The binder covers a patch of strands and loops on a bacterial cupin domain-containing protein, where hydrophobic side chains lie among glutamates, next to a proline-bearing loop near the chain's end. The binder is a nanobody, and both chains are numbered sequentially. Every structure and effect on binding here is computed rather than measured.

Target sequence: MAGYYVDIEKRTRENKNFREVLFTGQLIQLVVMSLKPGEEIGLETYVDTDQYISVEDGNGKAIVDEIVYELKPGSALVIPAGTEYNIINTSTTEALKLSTVYIPPDYAEGTIDRTKSEGIGYGRGPDN

Starting nanobody: EVQLVESGGGLVQAGGSLRLSCVASGIDVSRGYLAWYRQPPGNERDWVATIIKGYQLYADSVKGRFTVSRDNAKNTLYLQMNSLEPEDTATYYCWDYRREIWGQGTLVTVSS

Predicted complex (target, then binder):
Amino acid sequence: MAGYYVDIEKRTRENKNFREVLFTGQLIQLVVMSLKPGEEIGLETYVDTDQYISVEDGNGKAIVDEIVYELKPGSALVIPAGTEYNIINTSTTEALKLSTVYIPPDYAEGTIDRTKSEGIGYGRGPDN
Amino acid sequence: EVQLVESGGGLVQAGGSLRLSCVASGIDVSRGYLAWYRQPPGNERDWVATIIKGYQLYADSVKGRFTVSRDNAKNTLYLQMNSLEPEDTATYYCWDYRREIWGQGTLVTVSS
């Protein structure tokens, strides 16, 4: 089949779901995420999956193995498998828009989590 | 057994200050990965601040007014709240990310 093409900047900015899988290949999975104001992914570790995370809009902080990084549009972050991390949207008014690549895929093809609480296996944090 | 116990809440006038405490048992606060959250009446819990190693992270709405800190000798996490506004009225909770436990909360009421 032809590959998968998307205007990732636009698609990521327009996404309102906490997590939406856009494409699942054999070795790579493309996902977009939106964190509401003050929302965090939560502390998590993917045992067997590397991640590349790109910030398309908004601002926040990443905590990767106890090191804090600033996130702004154009920031990129690589999280190796087995590394503990979290991402926090520090804004109280604006969403944080992320595109993420999982290597290899970790979510079922076509997964849509409208809210954080709909997700299975997402990080530890308050979401009651 | 692991516990977090918040205290120090109360009624305070707008513009005032208050210091909250979260005393930990079974958790070493000096190495903790800890947060303060708050739940305004009738609303969801909102993230306030996180402390990990030498970093302190704040929600934009409290930045410059609130300070999170720890006292390792007392195994206690603090939230110093200055320039309080009625919008800061909430039950404040401490949270341990790694153990996924809450304290029971302490109520802060800011009157205008």
């Amino acid at each position: 089949m032809a590959g998968y093409y998307v205007d990732i900047e636009k698609r990521t900015r327009e996404n309102k779901n906490f997590r939406e899988v856009l494409f699942t290949g054999q070795l790579i999975q493309l996902v977009v995420m939106s964190l509401k104001p003050g929302e965090e992914i939560g502390l998590e570790t993917y045992v067997d999956t590397d991640q590349y995370i790109s910030v398309e809009d908004g601002n926040g902080k990443a905590i990767v193995d106890e090191i804090v990084y600033e996130l702004k549009p154009g920031s990129a972050l690589v999280i190796p498998a087995g590394t503990e991390y979290n991402i926090i949207n520090t804004s109280t008014t604006e969403a944080l828009k992320l595109s993420t690549v999982y290597i290899p895929p970790d979510y079922a093809e076509g997964t849509i989590d409208r809210t954080k609480s709909e997700g299975i296996g997402y990080g530890r944090g308050p979401d009651n | 057994e692991v516990q977090l116990v918040e205290s120090g809440g109360g009624l305070v006038q707008a513009g005032g200050s208050l210091r909250l405490s979260c005393v930990a048992s079974g958790i070493d606060v000096s190495r903790g990965y800890l947060a303060w959250y708050r739940q305004p009446p009738g609303n969801e819990r909102d993230w306030v601040a996180t402390i990990i190693k030498g970093y302190q992270l704040y929600a934009d709405s409290v930045k410059g007014r609130f300070t999170v800190s720890r006292d390792n000798a007392k195994n206690t996490l603090y939230l110093q709240m200055n320039s309080l506004e009625p919008e800061d009225t909430a039950t404040y909770y401490c949270w341990d990310y790694r153990r996924e436990i809450w304290g029971q909360g302490t109520l802060v009421t800011v009157s205008s």

Can the binder substitutions Y33D, T50N and Y58R be regarded as beneficial? No, they are predicted to be highly detrimental. In CDR1, Y33 originally rests against target L43 and I63, while T50 and Y58 only graze the target. The variant has no reliable pose, possibly because aspartate puts a charge against hydrophobic side chains.

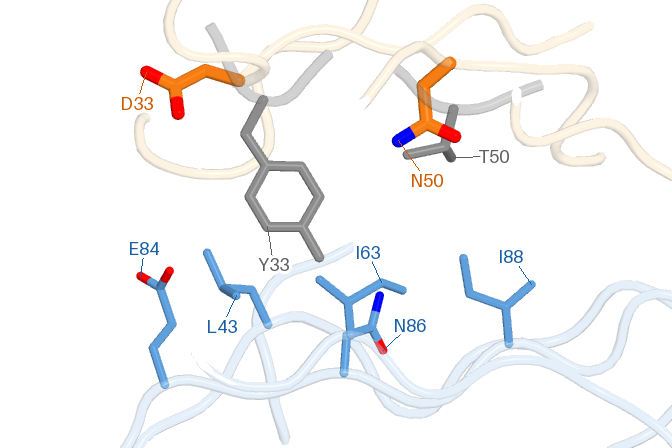
Y33D and T50N are overlaid on the earlier pose near target L43, I63 and I88, with old side chains gray, new ones orange and target residues blue. Only one of the repeated predictions is pictured each time, with dashes for its possible hydrogen bonds; the text goes by what most predictions agree on, which may be fewer bonds.

Do Y33R, L57F and W95L leave binding better or worse than in the starting design? Far worse, by prediction. The original residues all make nonpolar contacts, including L57 with target I63 and V68, and W95 with target P126. The variant cannot be placed with confidence, and no single substitution can be blamed.

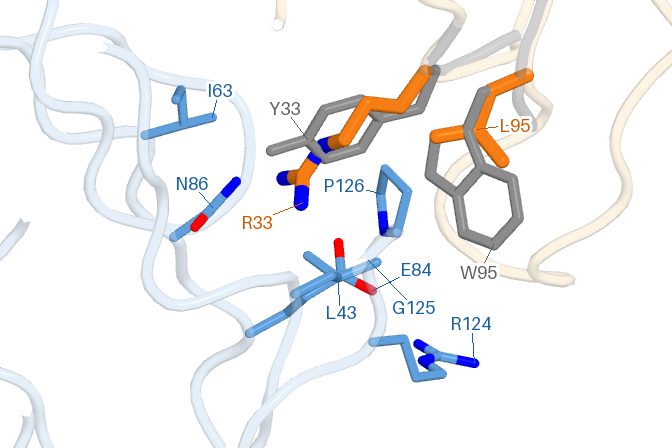
Y33R and W95L are overlaid near target L43, I63 and P126.

If we swap in Y33M, A59H and E100D, does the binder hold on any differently? Yes, it loses much of its predicted hold. Methionine removes the ring covering target L43 and I63, and aspartate shortens the side chain that forms a salt bridge with target R124. Either could matter, but the new arrangement is uncertain.

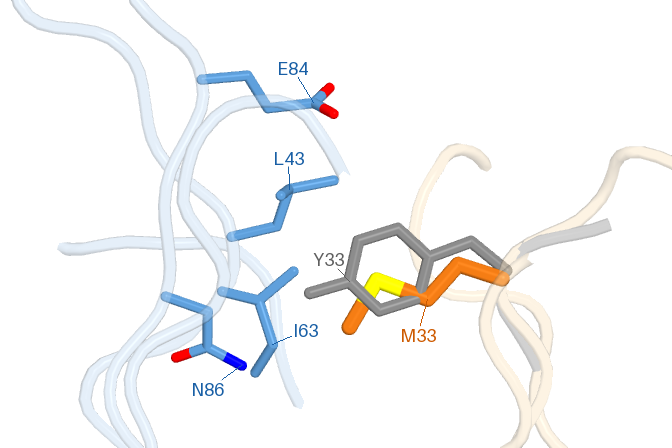
Y33M is overlaid near target L43 and I63.

Do I52Y, Y55N and E100R strengthen or weaken the complex? They greatly weaken it in the model. Beforehand, these positions meet target E66, V68 and R124, respectively. Size, polarity and charge change together, and no dependable structure emerges to separate their effects.

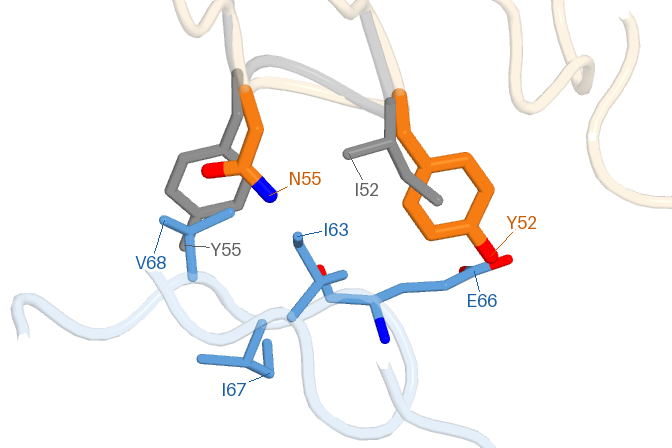
I52Y and Y55N are overlaid near target E66 and V68.

After L57K alone, does binding go down? Yes, predicted binding falls sharply. In CDR2, L57 lies against target K61, I63 and V68. The lysine variant finds no convincing fit, plausibly because it brings a positive charge onto hydrophobic residues beside another lysine.

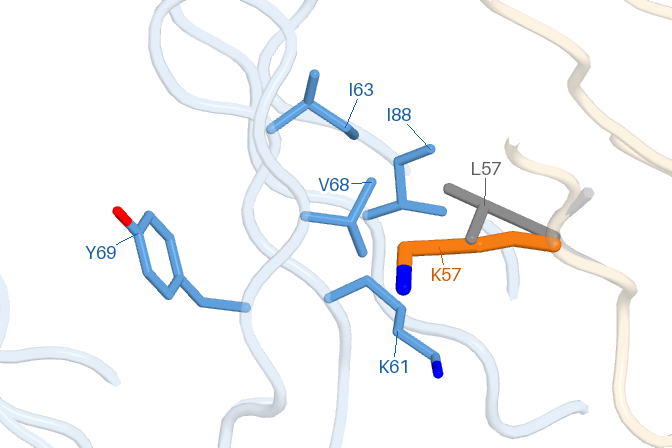
L57K is overlaid near target K61, I63 and V68.

Does L57I impair binding? No, it improves predicted binding and is carried forward in the best design so far. Isoleucine keeps the contacts with target K61, I63 and V68, while binder W47 gains one with target G38. Branching closer to the backbone may fit this strand surface better while preserving hydrophobic character.

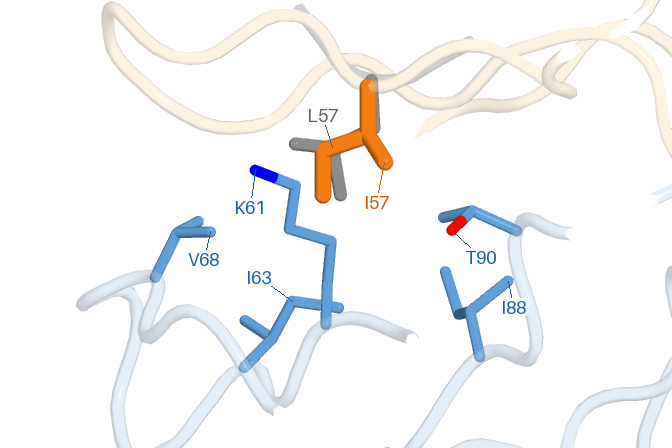
L57I is shown with target K61, I63 and V68.

Is the combination of Y33F, I57V and E100D beneficial? No, the prediction is much poorer than for the best design so far. Position 33 loses its hydroxyl, position 57 offers less bulk to target I63 and V68, and E100, by now only brushing the target, is shortened. Conservative as these substitutions look, together they leave the pose unresolved.

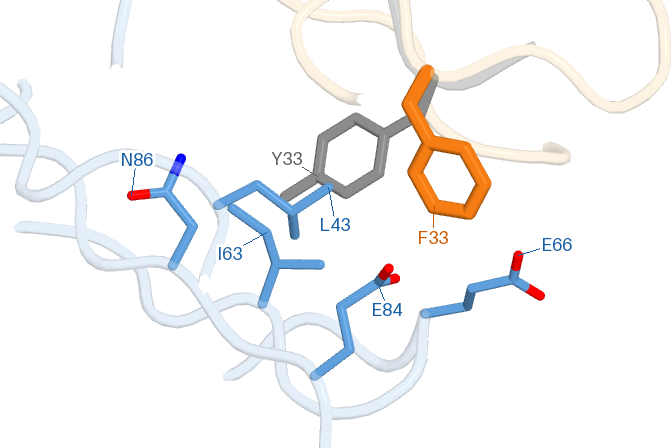
Y33F is overlaid near target L43 and I63.

Is binding better or worse with Y55N, Y58S and R98Q? Much worse, as computed. N55 still touches target V68 and adds a hydrogen bond to the backbone of target E66, while position 58 stays marginal. Neutral Q98, however, gives up the salt bridges that R98 makes with target E66 and E84. That loss is a likely cause, though this round does not isolate it.

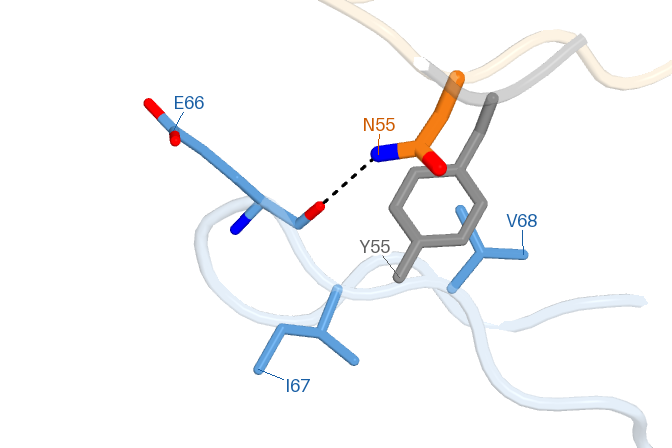
Y55N is shown with target E66, I67 and V68.

With Y33R, Y97S and R98F swapped in, does the binder's hold change? Yes, it is expected to loosen greatly. Serine is probably too short to replace Y97, which hydrogen-bonds to target E40 and leans on target L43 and P126. Phenylalanine cannot make the salt bridges of R98, and the Y33 ring also goes. No trustworthy placement remains.

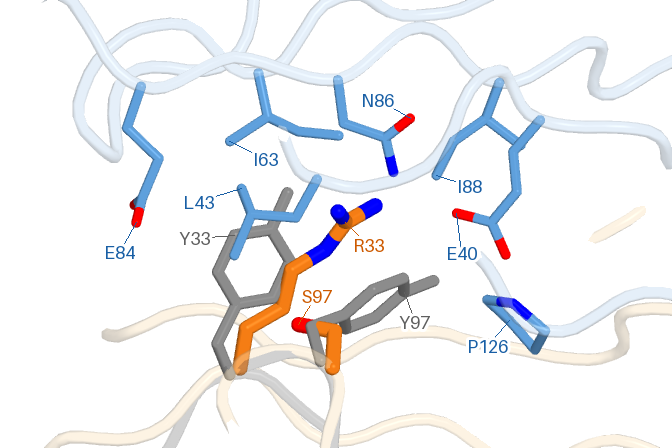
Y33R and Y97S are overlaid near target E40, L43 and I63.

Is the complex strengthened or weakened by Y33P, Y55L and W95I? The modelled complex is severely weakened, and its geometry is unclear. These substitutions strip away aromatic rings that cover target L43, V68 and P126, respectively, and proline may also distort the binder's backbone.

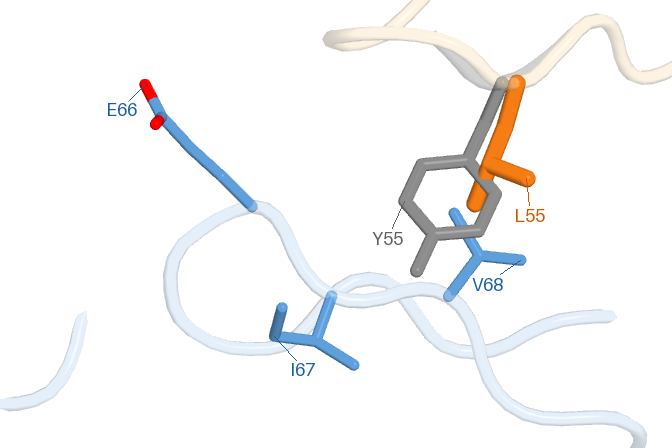
Y55L is overlaid near target I67 and V68.

Does binding drop after K53R, R99N and E100R? No, predicted binding rises, and all three join L57I. R53 stays against target E66, though without the lysine's salt bridge, and position 99 has no lasting contact before or after. Where E100 only skims the target, R100 hydrogen-bonds to the backbone of target R124. That bond may outweigh the repulsion between the arginines, but the credit belongs to the set.

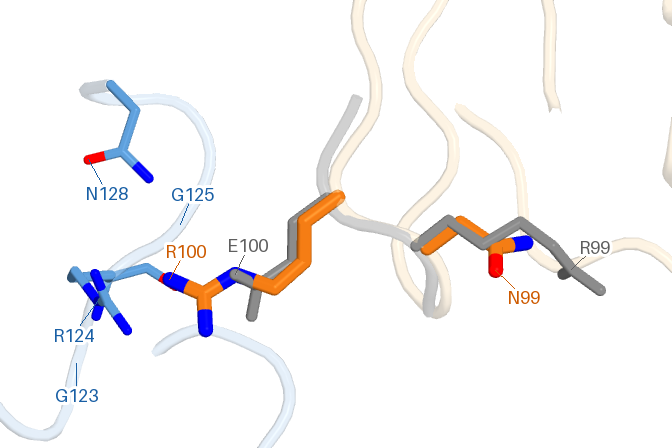
E100R and R99N are shown with target G123, R124 and G125.

Do Y33F, Y58N and R98H impair binding? Yes, the computed impairment is large, with no settled pose. Histidine is shorter than arginine and mostly neutral, so it is probably a poor partner for target E66 and E84, although the other substitutions may contribute.

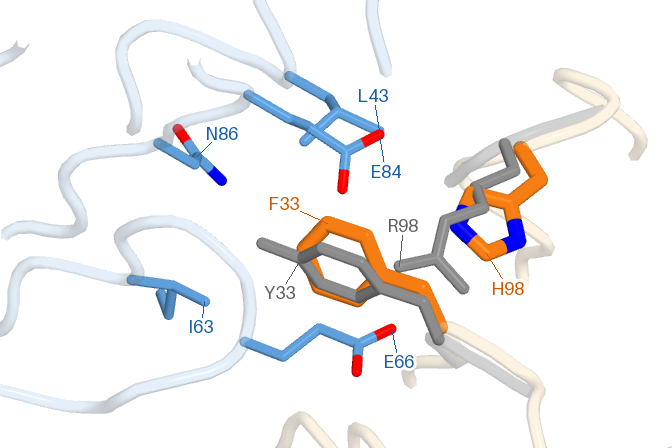
Y33F and R98H are overlaid near target L43, E66 and E84.

Can W95G, Y97V and R100V be counted as helpful? No, they are predicted to do great harm. These CDR3 positions previously supply a ring against target P126 and hydrogen bonds to target E40 and the R124 backbone. Glycine and valine offer neither rings nor polar side chains, which may explain why the variant cannot be reliably positioned.

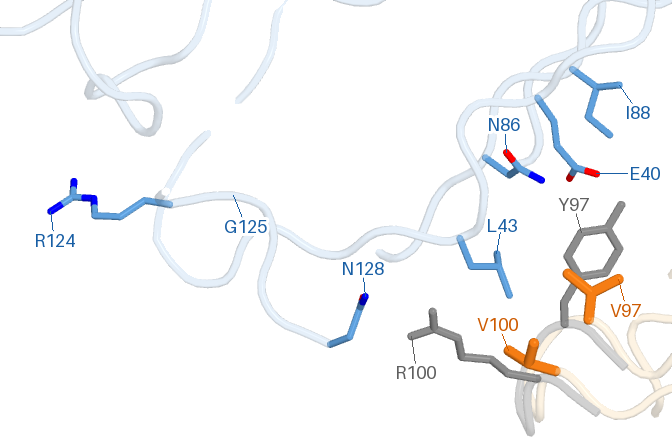
Y97V and R100V are shown with target E40, L43 and R124.

Does W95M leave binding better or worse than in the best design so far? Worse, according to the model. Tryptophan sits against target P126, whereas methionine makes no persistent contact, and binder Y37 loses touch with that proline too. A broad ring seems to help hold this target loop against the binder.

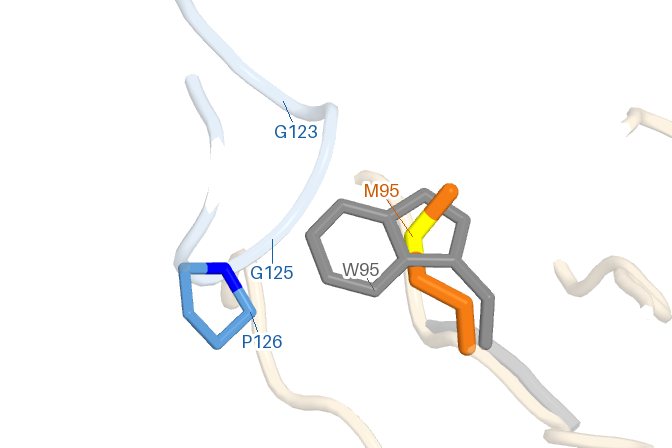
W95M is shown with target G125 and P126.

If we introduce I57L, Y97L and R100N, does the binder grip any differently? Yes, its predicted grip is far weaker. Position 57 reverts to the less favored leucine, L97 lacks the hydroxyl to bond with target E40, and N100 has less reach toward target R124. The resulting contacts are too uncertain to apportion the loss.

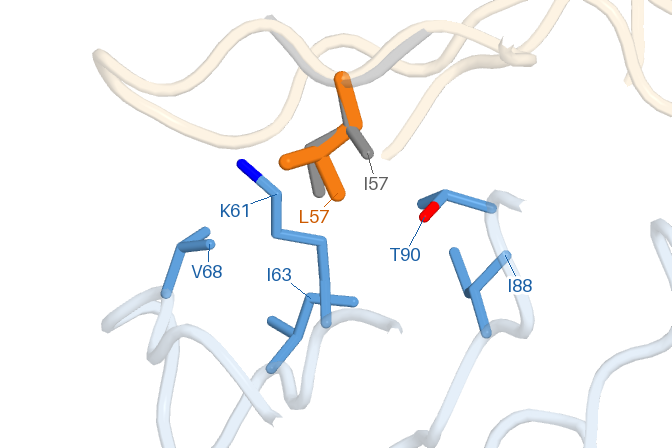
I57L is overlaid near target K61, I63 and V68.

Does Y55K strengthen or weaken the complex? It is predicted to weaken it drastically. Y55 lies along target I67 and V68, and the lysine variant has no well-defined pose. A long, positively charged side chain may be unwelcome here, though the old contacts alone do not say why.

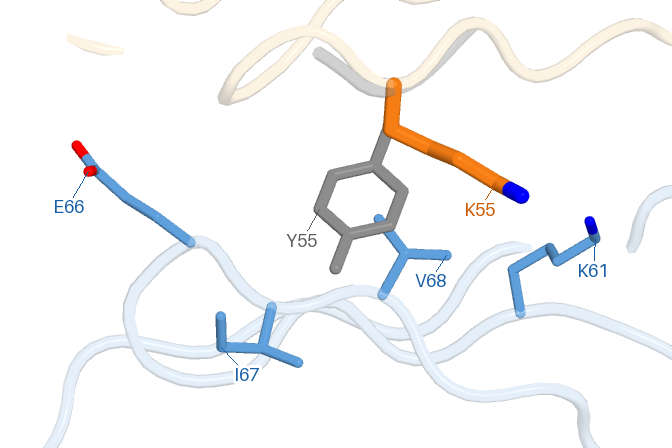
Y55K is overlaid near target K61, I67 and V68.

After G54E, Y55D and Q56T, does binding decline? No, it goes up in the prediction, and all three are kept. D55 retains contact with target V68 but not I67, while positions 54 and 56 still make no stable contact. Elsewhere, binder T50 now meets target I88, and binder I52 meets target I63. CDR2 may be settling more snugly, though which substitution is responsible is unknown.

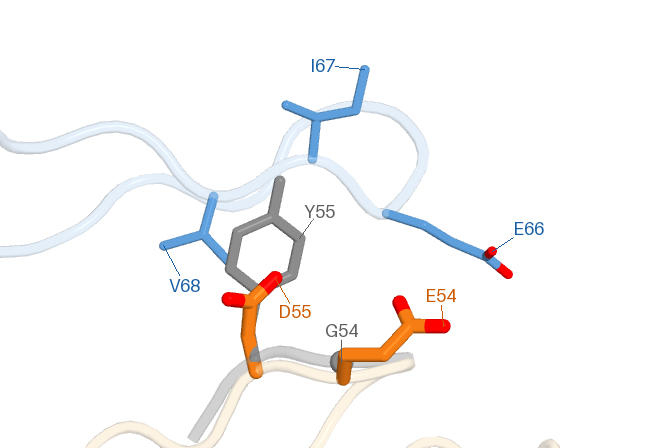
Y55D and G54E are shown with target E66, I67 and V68.

Is binding impaired by Y33F, W95Y and Y97H? Yes, modelled binding is badly impaired. The old rings engage target L43, I63, P126 and E40. Every replacement is aromatic, yet no credible pose results, suggesting that ring size or hydroxyl placement matters at one or more of these positions.

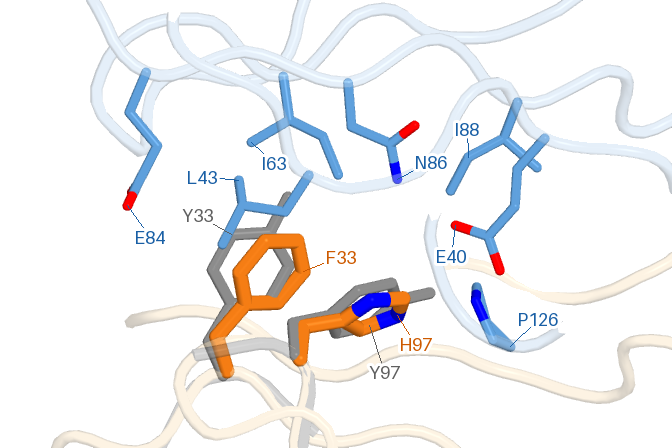
Y33F and Y97H are overlaid near target E40, L43 and I63.

The best design overall carries K53R, G54E, Y55D, Q56T, L57I, R99N and E100R. Its interface is modelled with confidence, and it is predicted to bind far better than the start.

Final nanobody: EVQLVESGGGLVQAGGSLRLSCVASGIDVSRGYLAWYRQPPGNERDWVATIIREDTIYADSVKGRFTVSRDNAKNTLYLQMNSLEPEDTATYYCWDYRNRIWGQGTLVTVSS

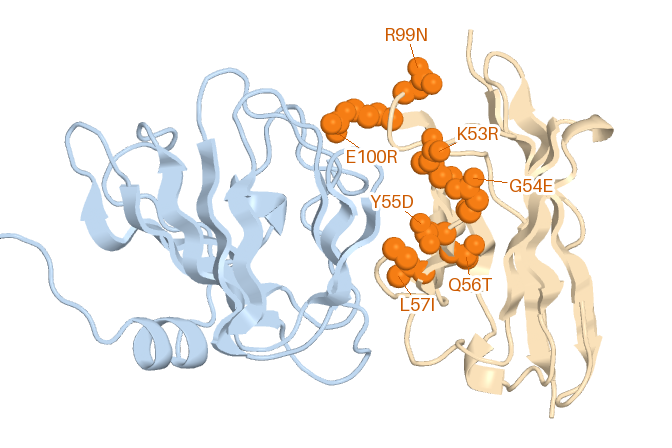
The whole final complex shows the target in pale blue and the binder in pale orange, with side chains that differ from the start as orange spheres.

Against this target, the predictions favor nonpolar cover for the hydrophobic patch: binder Y33 over target L43 and I63, binder I57 over target I63 and V68, and binder W47 and T50 against target I88. They also favor aromatic rings around target P126, supplied by binder Y37, W95 and W102. Single substitutions directly support isoleucine at 57 and tryptophan at 95. The case for Y33, Y97 and R98 is less direct, since every replacement fares poorly but always in combination.

The favored design also gives the target's glutamates partners. Binder Y37 and Y97 hydrogen-bond to target E40, binder R53 and R98 form salt bridges with target E66, and R98 also pairs with target E84. Backbone groups help as well: binder D60 bonds backbone to backbone with target T90, and binder R100 ends up bonding to the backbone of target L43. Position 55 can do without a ring, at least as aspartate flanked by E54 and T56. The predictions argue against lysine at 55 or 57, methionine at 95, and combinations that disturb the tyrosines at 33 and 97 or remove the positive charge at 98.